User: The target is a phage virion morphogenesis protein from Gammaproteobacteria: MAGTALKFDLNQLRSLDKRLEKLGDLDREGLLEGLGAEGESQTRRRIQEEKRGPDGAAWPDWSARYAGTRHGGHSLLLGEGDLLDSIQSRVSGGRVEWGSNLVYAAIHQFGGAGVGSNIPERAYLGISSANEEDLDAVVDDWLRTQEGGL

The starting design is a 94-residue minibinder: NLFEEAFRRLAEFLEELKEAIENGEDPTAFAKSKGADAFEKDPQMLYYVAAYELGLDEEDFDDEETKQLAKEYISELLKENFGKTDEEIAAILQ

The two are predicted to dock like this:
Amino acid sequence: MAGTALKFDLNQLRSLDKRLEKLGDLDREGLLEGLGAEGESQTRRRIQEEKRGPDGAAWPDWSARYAGTRHGGHSLLLGEGDLLDSIQSRVSGGRVEWGSNLVYAAIHQFGGAGVGSNIPERAYLGISSANEEDLDAVVDDWLRTQEGGL
Amino acid sequence: NLFEEAFRRLAEFLEELKEAIENGEDPTAFAKSKGADAFEKDPQMLYYVAAYELGLDEEDFDDEETKQLAKEYISELLKENFGKTDEEIAAILQ
Repeated sequence: MAGTALKFDLNQLRSLDKRLEKLGDLDREGLLEGLGAEGESQTRRRIQEEKRGPDGAAWPDWSARYAGTRHGGHSLLLGEGDLLDSIQSRVSGGRVEWGSNLVYAAIHQFGGAGVGSNIPERAYLGISSANEEDLDAVVDDWLRTQEGGL
Repeated sequence: NLFEEAFRRLAEFLEELKEAIENGEDPTAFAKSKGADAFEKDPQMLYYVAAYELGLDEEDFDDEETKQLAKEYISELLKENFGKTDEEIAAILQ
């Protein structure tokens, strides 16, 4: 995936390796697809509703000049919806990633201050504490389906 | 950490670009020094160069004029400095 993405690698489940070995042929692709769907959902909600980075800090408001060009259908990182619509996940090689392929997505994630641009950091990718709990629940639910299928 | 490699590559590029700018180097020449292959999978790095060169500030990234201006800059960079065809550029910038 080009652009900005978060990646999850099955090797990050090392603490569960022995249980996974005992369960035989596991639906690993199904786990990764479930994690991708959850990651997409978390990211879209952050853009649509939360307007906060993964650390819980509210995104910077628009400058007064830029705010004057916007209307009631617009909000932080949500104009015509291109970023929101670009959020997708991809499973390959024992990994899932989710994020955006848009070339300008990264500068919003990290901001432009390091290169003299005034574009503020509005991190839309990342794992908050609540996000981590929901991702863990996806893994737990998947494990139950694998164990129940024994 | 699950997300570190993609962010590490971008963070490393940004630190080097910042240093180049502080030393008065041309950001376009800096981008050329990385080679074409560096940007085919990570074209977002070129958006930072575009943001600097075009003076982009305080824009919502869904601003259509700003998106088009940045894409045009990046397209010309890829074409003129890395020899990419219009088809290759379209695949990179989707």

Where does it sit?

Model: Its first and fourth helices cover a largely hydrophobic patch including target Val103, Ala106, Ile107, Phe110 and Val115, and also touch the target's N-terminal stretch. An acidic binder loop and the fifth helix reach toward target Arg65, Gly79 and Asp82. All structures and binding effects here are computed, not measured.

User: Does F3Y cost us anything in binding?

Model: No, predicted binding holds about level. In the first helix, binder Phe3 touches target Leu6 and Ile127, while tyrosine keeps only Ile127. The added hydroxyl brings no evident benefit, so the starting design remains the baseline.

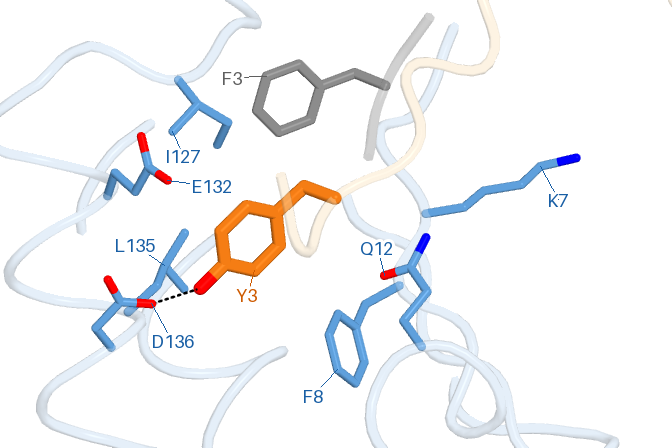
F3Y is overlaid near target Phe8, Gln12 and Ile127, with the old side chain gray, the new one orange and target residues blue. The close-ups each come from a single predicted structure, whose polar contacts are dashed; the text counts only contacts that most of the models share.

User: Should L17F+Y48F+E58N+K67R go into the affinity-maturation round?

Model: Yes, it boosts predicted binding greatly and becomes the baseline. In the binder loop, Glu58 only grazes the target. The shorter, neutral Asn58 nestles against target Trp62, Ser63 and Pro120, hydrogen bonding to Arg122 and the backbones of Asp61 and Asn118.

On the fifth helix, binder Arg67 keeps lysine's salt bridge to target Asp82 and adds Glu80, as suits its broader charged group. Binder Phe48 gives up tyrosine's hydrogen bonds but still covers target Ala106 and Ile107, and binder Phe17 stays on target Val115. The new polar contacts plausibly help, though no mutation is tested alone.

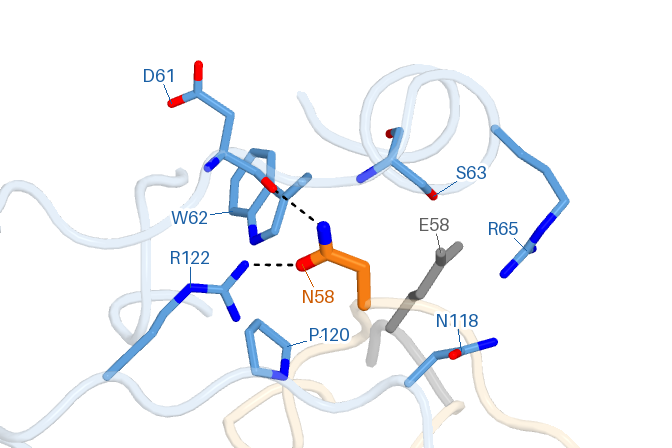
E58N is shown among target Asp61, Trp62, Ser63, Asn118, Pro120 and Arg122.

User: Is F3Y on this baseline something I'd regret ordering?

Model: Probably; predicted binding gets worse. Either ring rests on target Leu6, and binder Phe61 even gains target Ile119, so the contacts don't explain the decline.

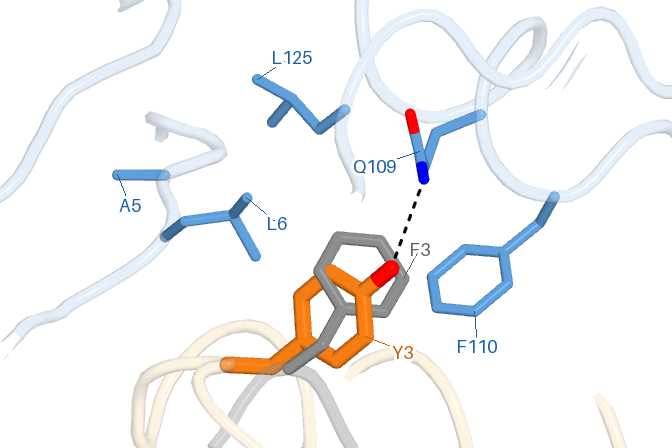
F3Y is shown near target Ala5, Leu6 and Phe110.

User: Determine whether binding rises after L10V+N58T.

Model: No, it is predicted to fall. Binder Val10 still reaches target Phe110 from the first helix, but binder Thr58 loses asparagine's hydrogen bonds and close packing. A branched side chain may fit this loop position poorly, although the smaller valine could contribute.

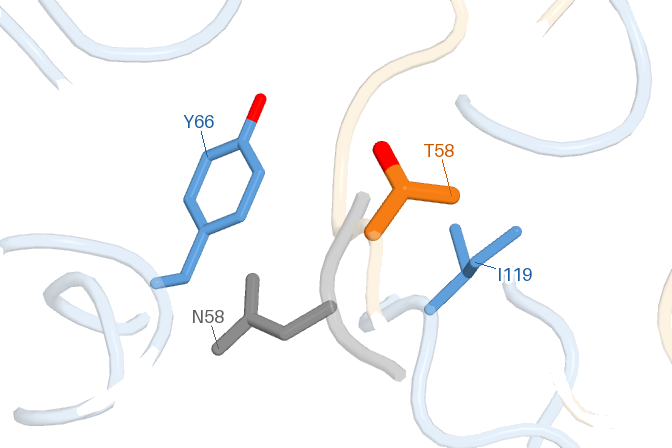
N58T is overlaid beside target Tyr66 and Ile119.

User: Does L14F+E64H cost us any binding?

Model: Yes, the predicted loss is large. In the first helix, binder Phe14 keeps target Val115 and adds Gly114. In the fifth, binder His64 loses the backbone hydrogen bond to target Glu80, and nearby binder Asp62 loses its bond to target Tyr104. Disturbing the loop may outweigh any relief from removing a like charge.

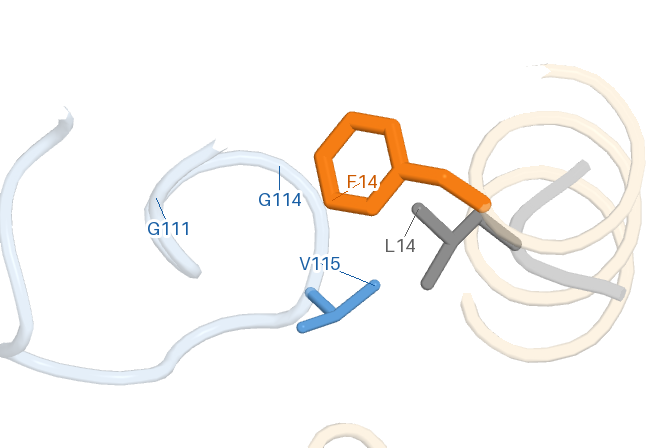
L14F is shown with target Gly111, Gly114 and Val115.

User: Should F3I+Q44Y+L56I+E59L go forward for maturation?

Model: No, it severely undermines predicted binding. In the baseline, binder Phe3, Gln44 and Leu56 touch target Leu6, Ala106 and Ile119 respectively, and binder Glu59 pairs with target Arg65. Leucine cannot make that salt bridge, but this design's placement is too uncertain to assign blame.

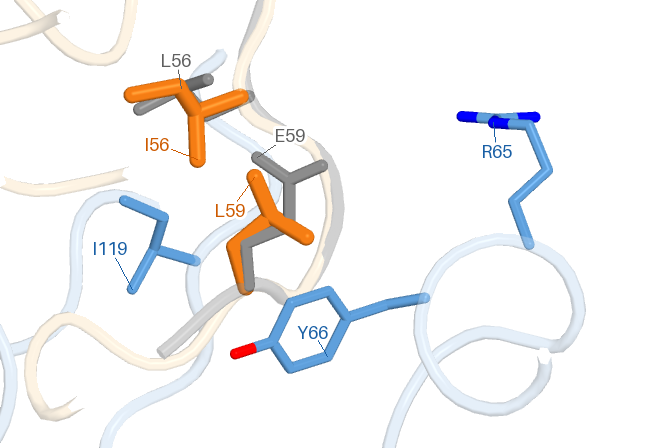
E59L and L56I are shown with target Arg65, Tyr66 and Ile119.

User: Would I regret ordering F48M?

Model: Probably; modelled binding weakens. On the fourth helix, binder Phe48 covers target Ala106 and Ile107, whereas methionine holds only Ile107. Binder Asn58 also loses its hydrogen bond to target Arg122. A broad, rigid ring seems to suit this patch better than a flexible chain.

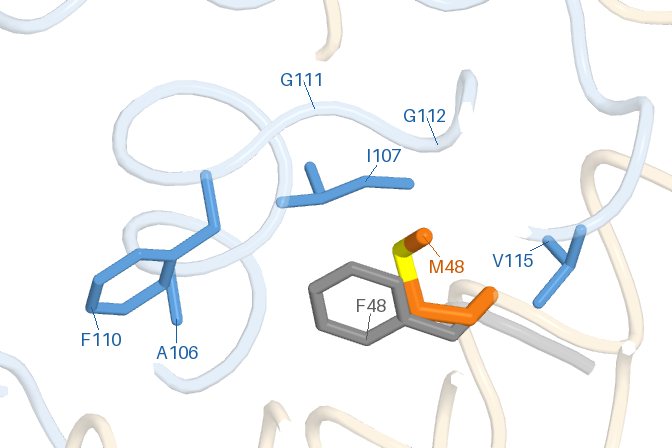
F48M is shown beside target Ala106, Ile107 and Phe110.

User: Determine whether binding rises with F3V+L10H+D60P+F61Y.

Model: No, it falls in the prediction. Binder Val3 scarcely reaches target Leu6, while binder His10 stays on target Phe110. In the loop, Pro60 has neither a backbone NH nor a carboxylate, and loses aspartate's hydrogen bonds to target Tyr66 and Leu77. Binder Tyr61 lets go of target His108. Any of these losses could matter.

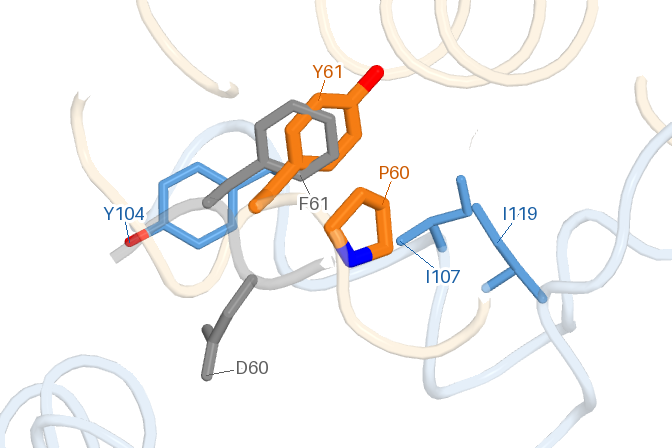
D60P and F61Y are overlaid near target Tyr104, Ile107 and Ile119.

User: Is there a binding cost to Q44L+E59D?

Model: Yes, a heavy one is predicted. The mutations remove the amide of binder Gln44, beside target Ala106, and shorten binder Glu59, which reaches target Arg65 and Tyr66. No reliable arrangement of the complex emerges, so the new contacts are unknown.

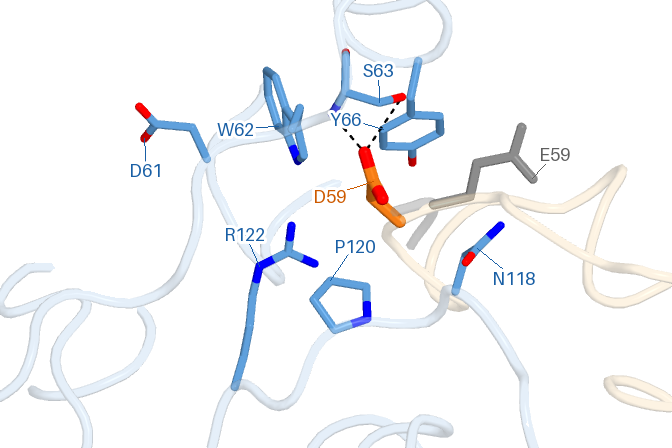
E59D is shown with target Trp62, Ser63, Tyr66 and Arg122.

User: Does P43F+A51Q+D62L+E64D belong in the maturation round?

Model: No, expected binding drops sharply. Binder Asp62 normally hydrogen bonds to the target backbone from Gly79 through Leu83 and to target Tyr104, a role leucine's side chain cannot fill. The design also enlarges Pro43 and Ala51 on the binder's fourth helix and shortens its Glu64. It cannot be placed with confidence, so the cause stays open.

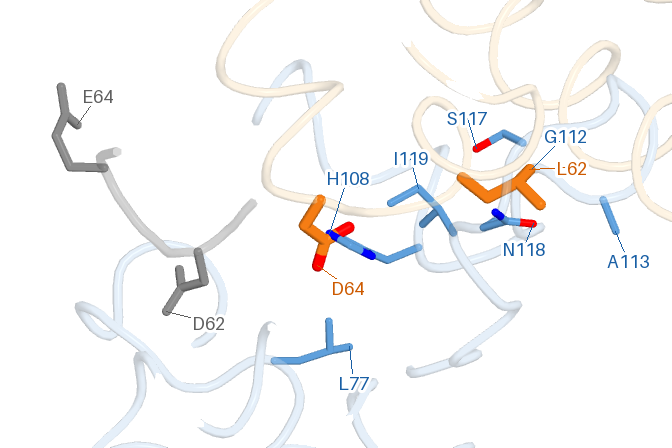
D62L and E64D are laid onto the baseline pose near target Leu77, His108 and Ile119.

User: Is F7L+Y47R+D57I+D60E an order I'd regret?

Model: Probably; predicted binding is far worse. It removes the rings of binder Phe7, on target Thr4 and Phe110, and binder Tyr47, on target Val103 and Tyr104. It also replaces loop aspartates that engage target Ser63, Tyr66 and Leu77. Both packing and loop fit may suffer, but the modelled complex is too doubtful to tell.

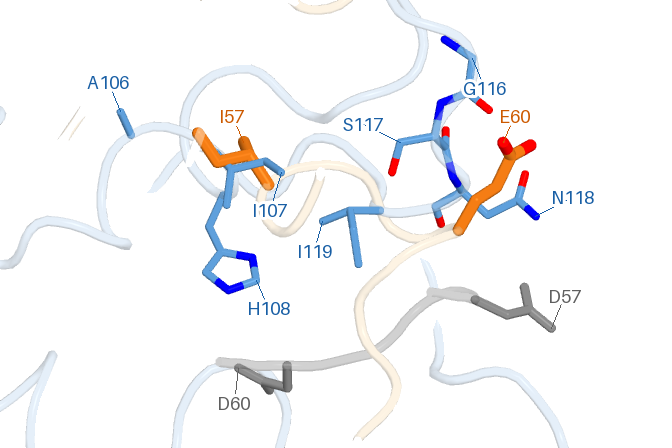
D60E and D57I are laid onto the baseline pose near target His108, Ser117, Asn118 and Ile119.

User: Determine whether L14E+R67P raises binding.

Model: No, computed binding falls steeply. Binder Glu14 brings a charge to a hydrophobic spot and trades target Val115 for Gly114. Binder Pro67 still touches target Tyr104, but forfeits the salt bridges to target Glu80 and Asp82 and may strain its helix. The binder shifts, and its Asn58 loses part of its grip.

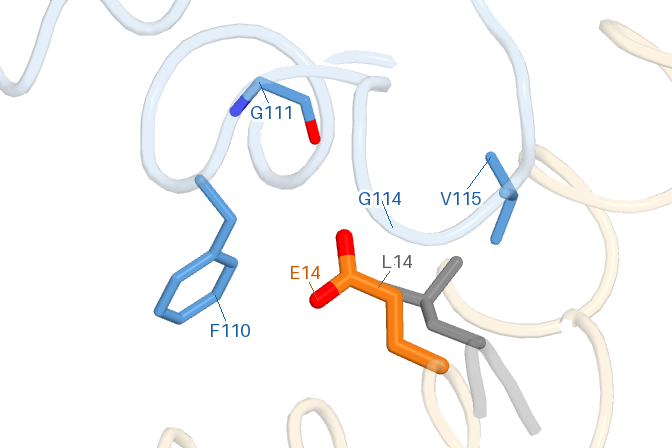
L14E is shown with target Phe110, Gly114 and Val115.

User: Do we give up any binding with D60N+D62E?

Model: Yes, a great deal in the prediction. Binder Asn60 touches target Tyr66 and His108 without aspartate's hydrogen bonds. Binder Glu62 keeps its bond to target Tyr104 but loses those to the target backbone from Gly79 through Leu83. These are chemically mild swaps, which suggests the loop needs precise side-chain length and chemistry.

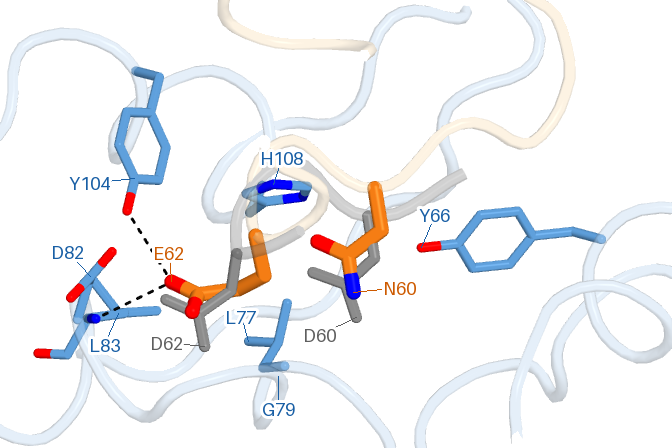
D62E and D60N are shown among target Tyr66, Leu77, Gly79, Asp82 and Tyr104.

User: Should we take D62Y+E64Y into maturation?

Model: No, it is expected to bind far more weakly. Bulky rings replace binder Asp62 and Glu64, which both hydrogen bond around target Glu80. Crowding is plausible, but there is no dependable pose to confirm it.

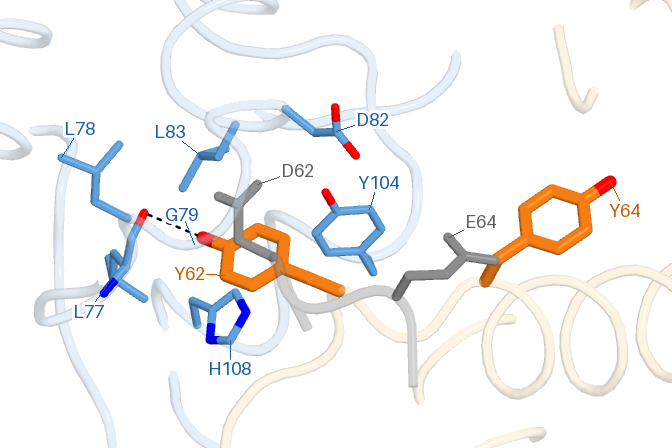
D62Y and E64Y are shown near target Leu77, Gly79, Asp82 and Tyr104.

User: Would ordering F3W+L56Y be something to regret?

Model: No, predicted binding improves, and this becomes the baseline. Binder Trp3 leaves target Leu6 for a wider surface including Ala5, Glu97 and Trp98, and hydrogen bonds to target Asn101. Binder Tyr56 rests on target Ile119 as leucine does, while binder Glu4 gains a salt bridge to target Lys7. The large indole looks the likelier contributor, but the mutations are not separated.

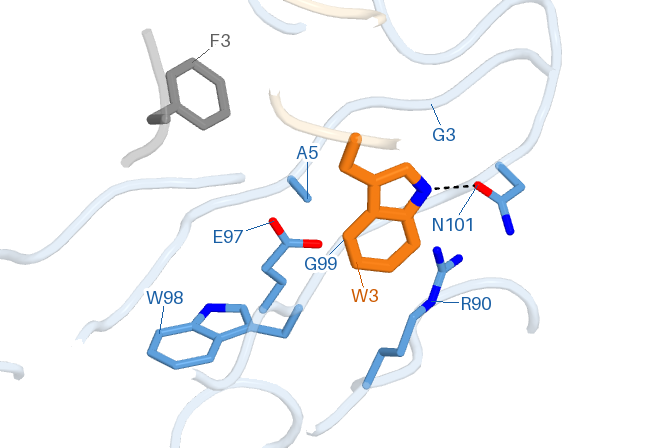
F3W is overlaid among target Ala5, Glu97, Trp98 and Asn101.

User: Determine whether binding goes up after E4Y+L10V+L14E+E59D.

Model: No, modelled binding goes down. Binder Tyr4 loses glutamate's salt bridges to target Lys7 and Arg95, and binder Val10 and Glu14 only brush target Phe110 and Val115 respectively. Binder Asp59 gains a salt bridge to target Arg65, but the binder shifts and its Trp3 sheds contacts. A looser first helix may be responsible.

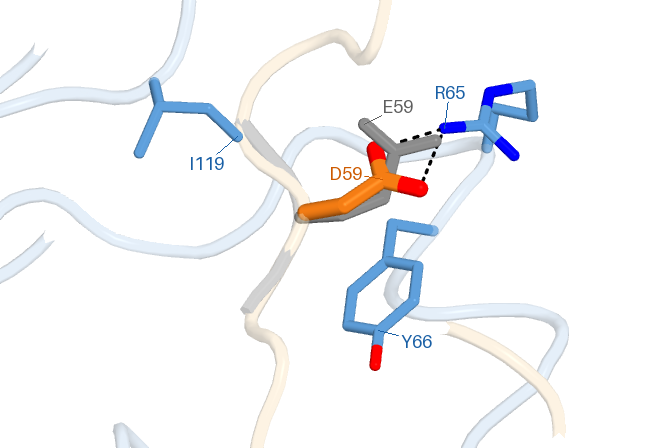
E59D is shown with target Arg65, Tyr66 and Ile119.

User: Does F7M cost anything in binding?

Model: No, it gains predicted binding and joins the baseline. In the first helix, binder Phe7 touches only target Phe110, while Met7 also reaches target Thr4. The flexible chain may fit between them more easily while staying hydrophobic.

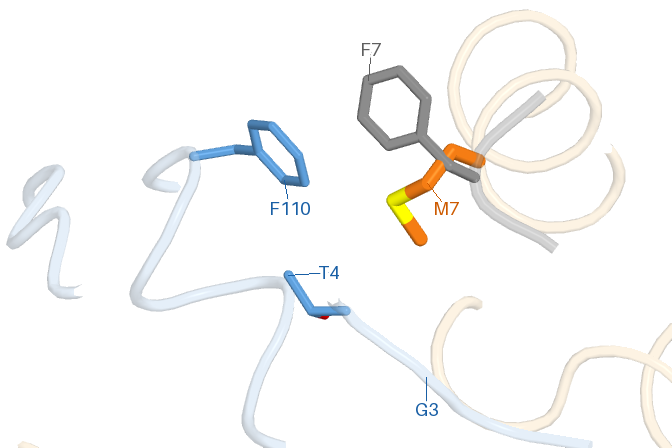
F7M is shown beside target Gly3, Thr4 and Phe110.

User: Should W3Y go into the maturation round?

Model: No, it seems to undermine predicted binding. Binder Tyr3 lies against target Thr4 and Ala5 and bonds to the latter's backbone, but loses tryptophan's contacts with target Glu97 and Asn101. The smaller ring apparently cannot span the same surface.

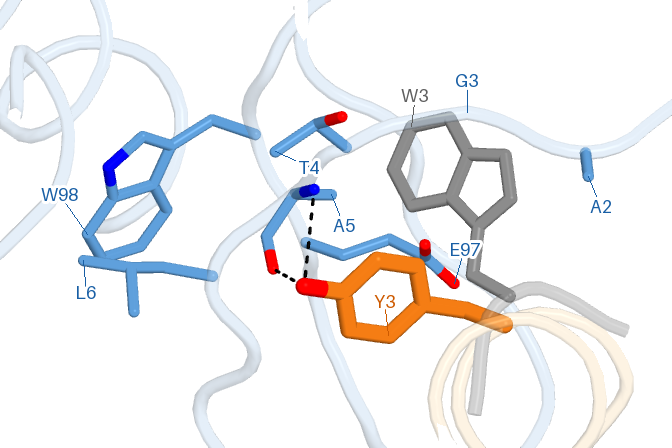
W3Y is shown with target Thr4, Ala5 and Glu97.

User: Which design is best overall?

Model: It carries F3W+F7M+L17F+Y48F+L56Y+E58N+K67R, has a confidently modelled interface, and is predicted to bind far better than the start: NLWEEAMRRLAEFLEEFKEAIENGEDPTAFAKSKGADAFEKDPQMLYFVAAYELGYDNEDFDDEETRQLAKEYISELLKENFGKTDEEIAAILQ

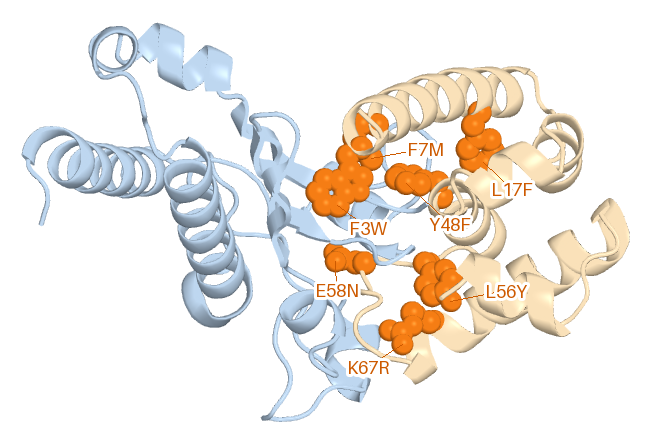
The final complex shows the target in pale blue, the binder in pale orange and the side chains changed from the start as orange spheres.

User: What does this target want from a binder?

Model: The predictions favor hydrophobic helix faces beside a precisely fitted polar loop. On the binder's helices, that means tryptophan at 3 to span target Ala5 to Asn101, methionine at 7 and leucine at 10 against target Phe110, and nonpolar side chains at 14, 17 and 21 around target Val115. Binder rings at 47, 48 and 61 cover the target from Val103 to His108.

In the binder loop, they favor short hydrogen-bonding residues that engage the target backbone: Asn58, Asp60 and Asp62. Complementary charges flank the site, with binder Glu4 facing target Lys7 and Arg95, and binder Arg67 facing target Glu80 and Asp82.

Single mutations argue against tyrosine at binder position 3 and methionine at 48. With less certainty, because the mutations come in groups, the predictions also disfavor shrinking 10, putting an acid at 14 or proline at 67, and replacing the binder's Asn58, Asp60, Asp62 or Glu64, even with close chemical relatives.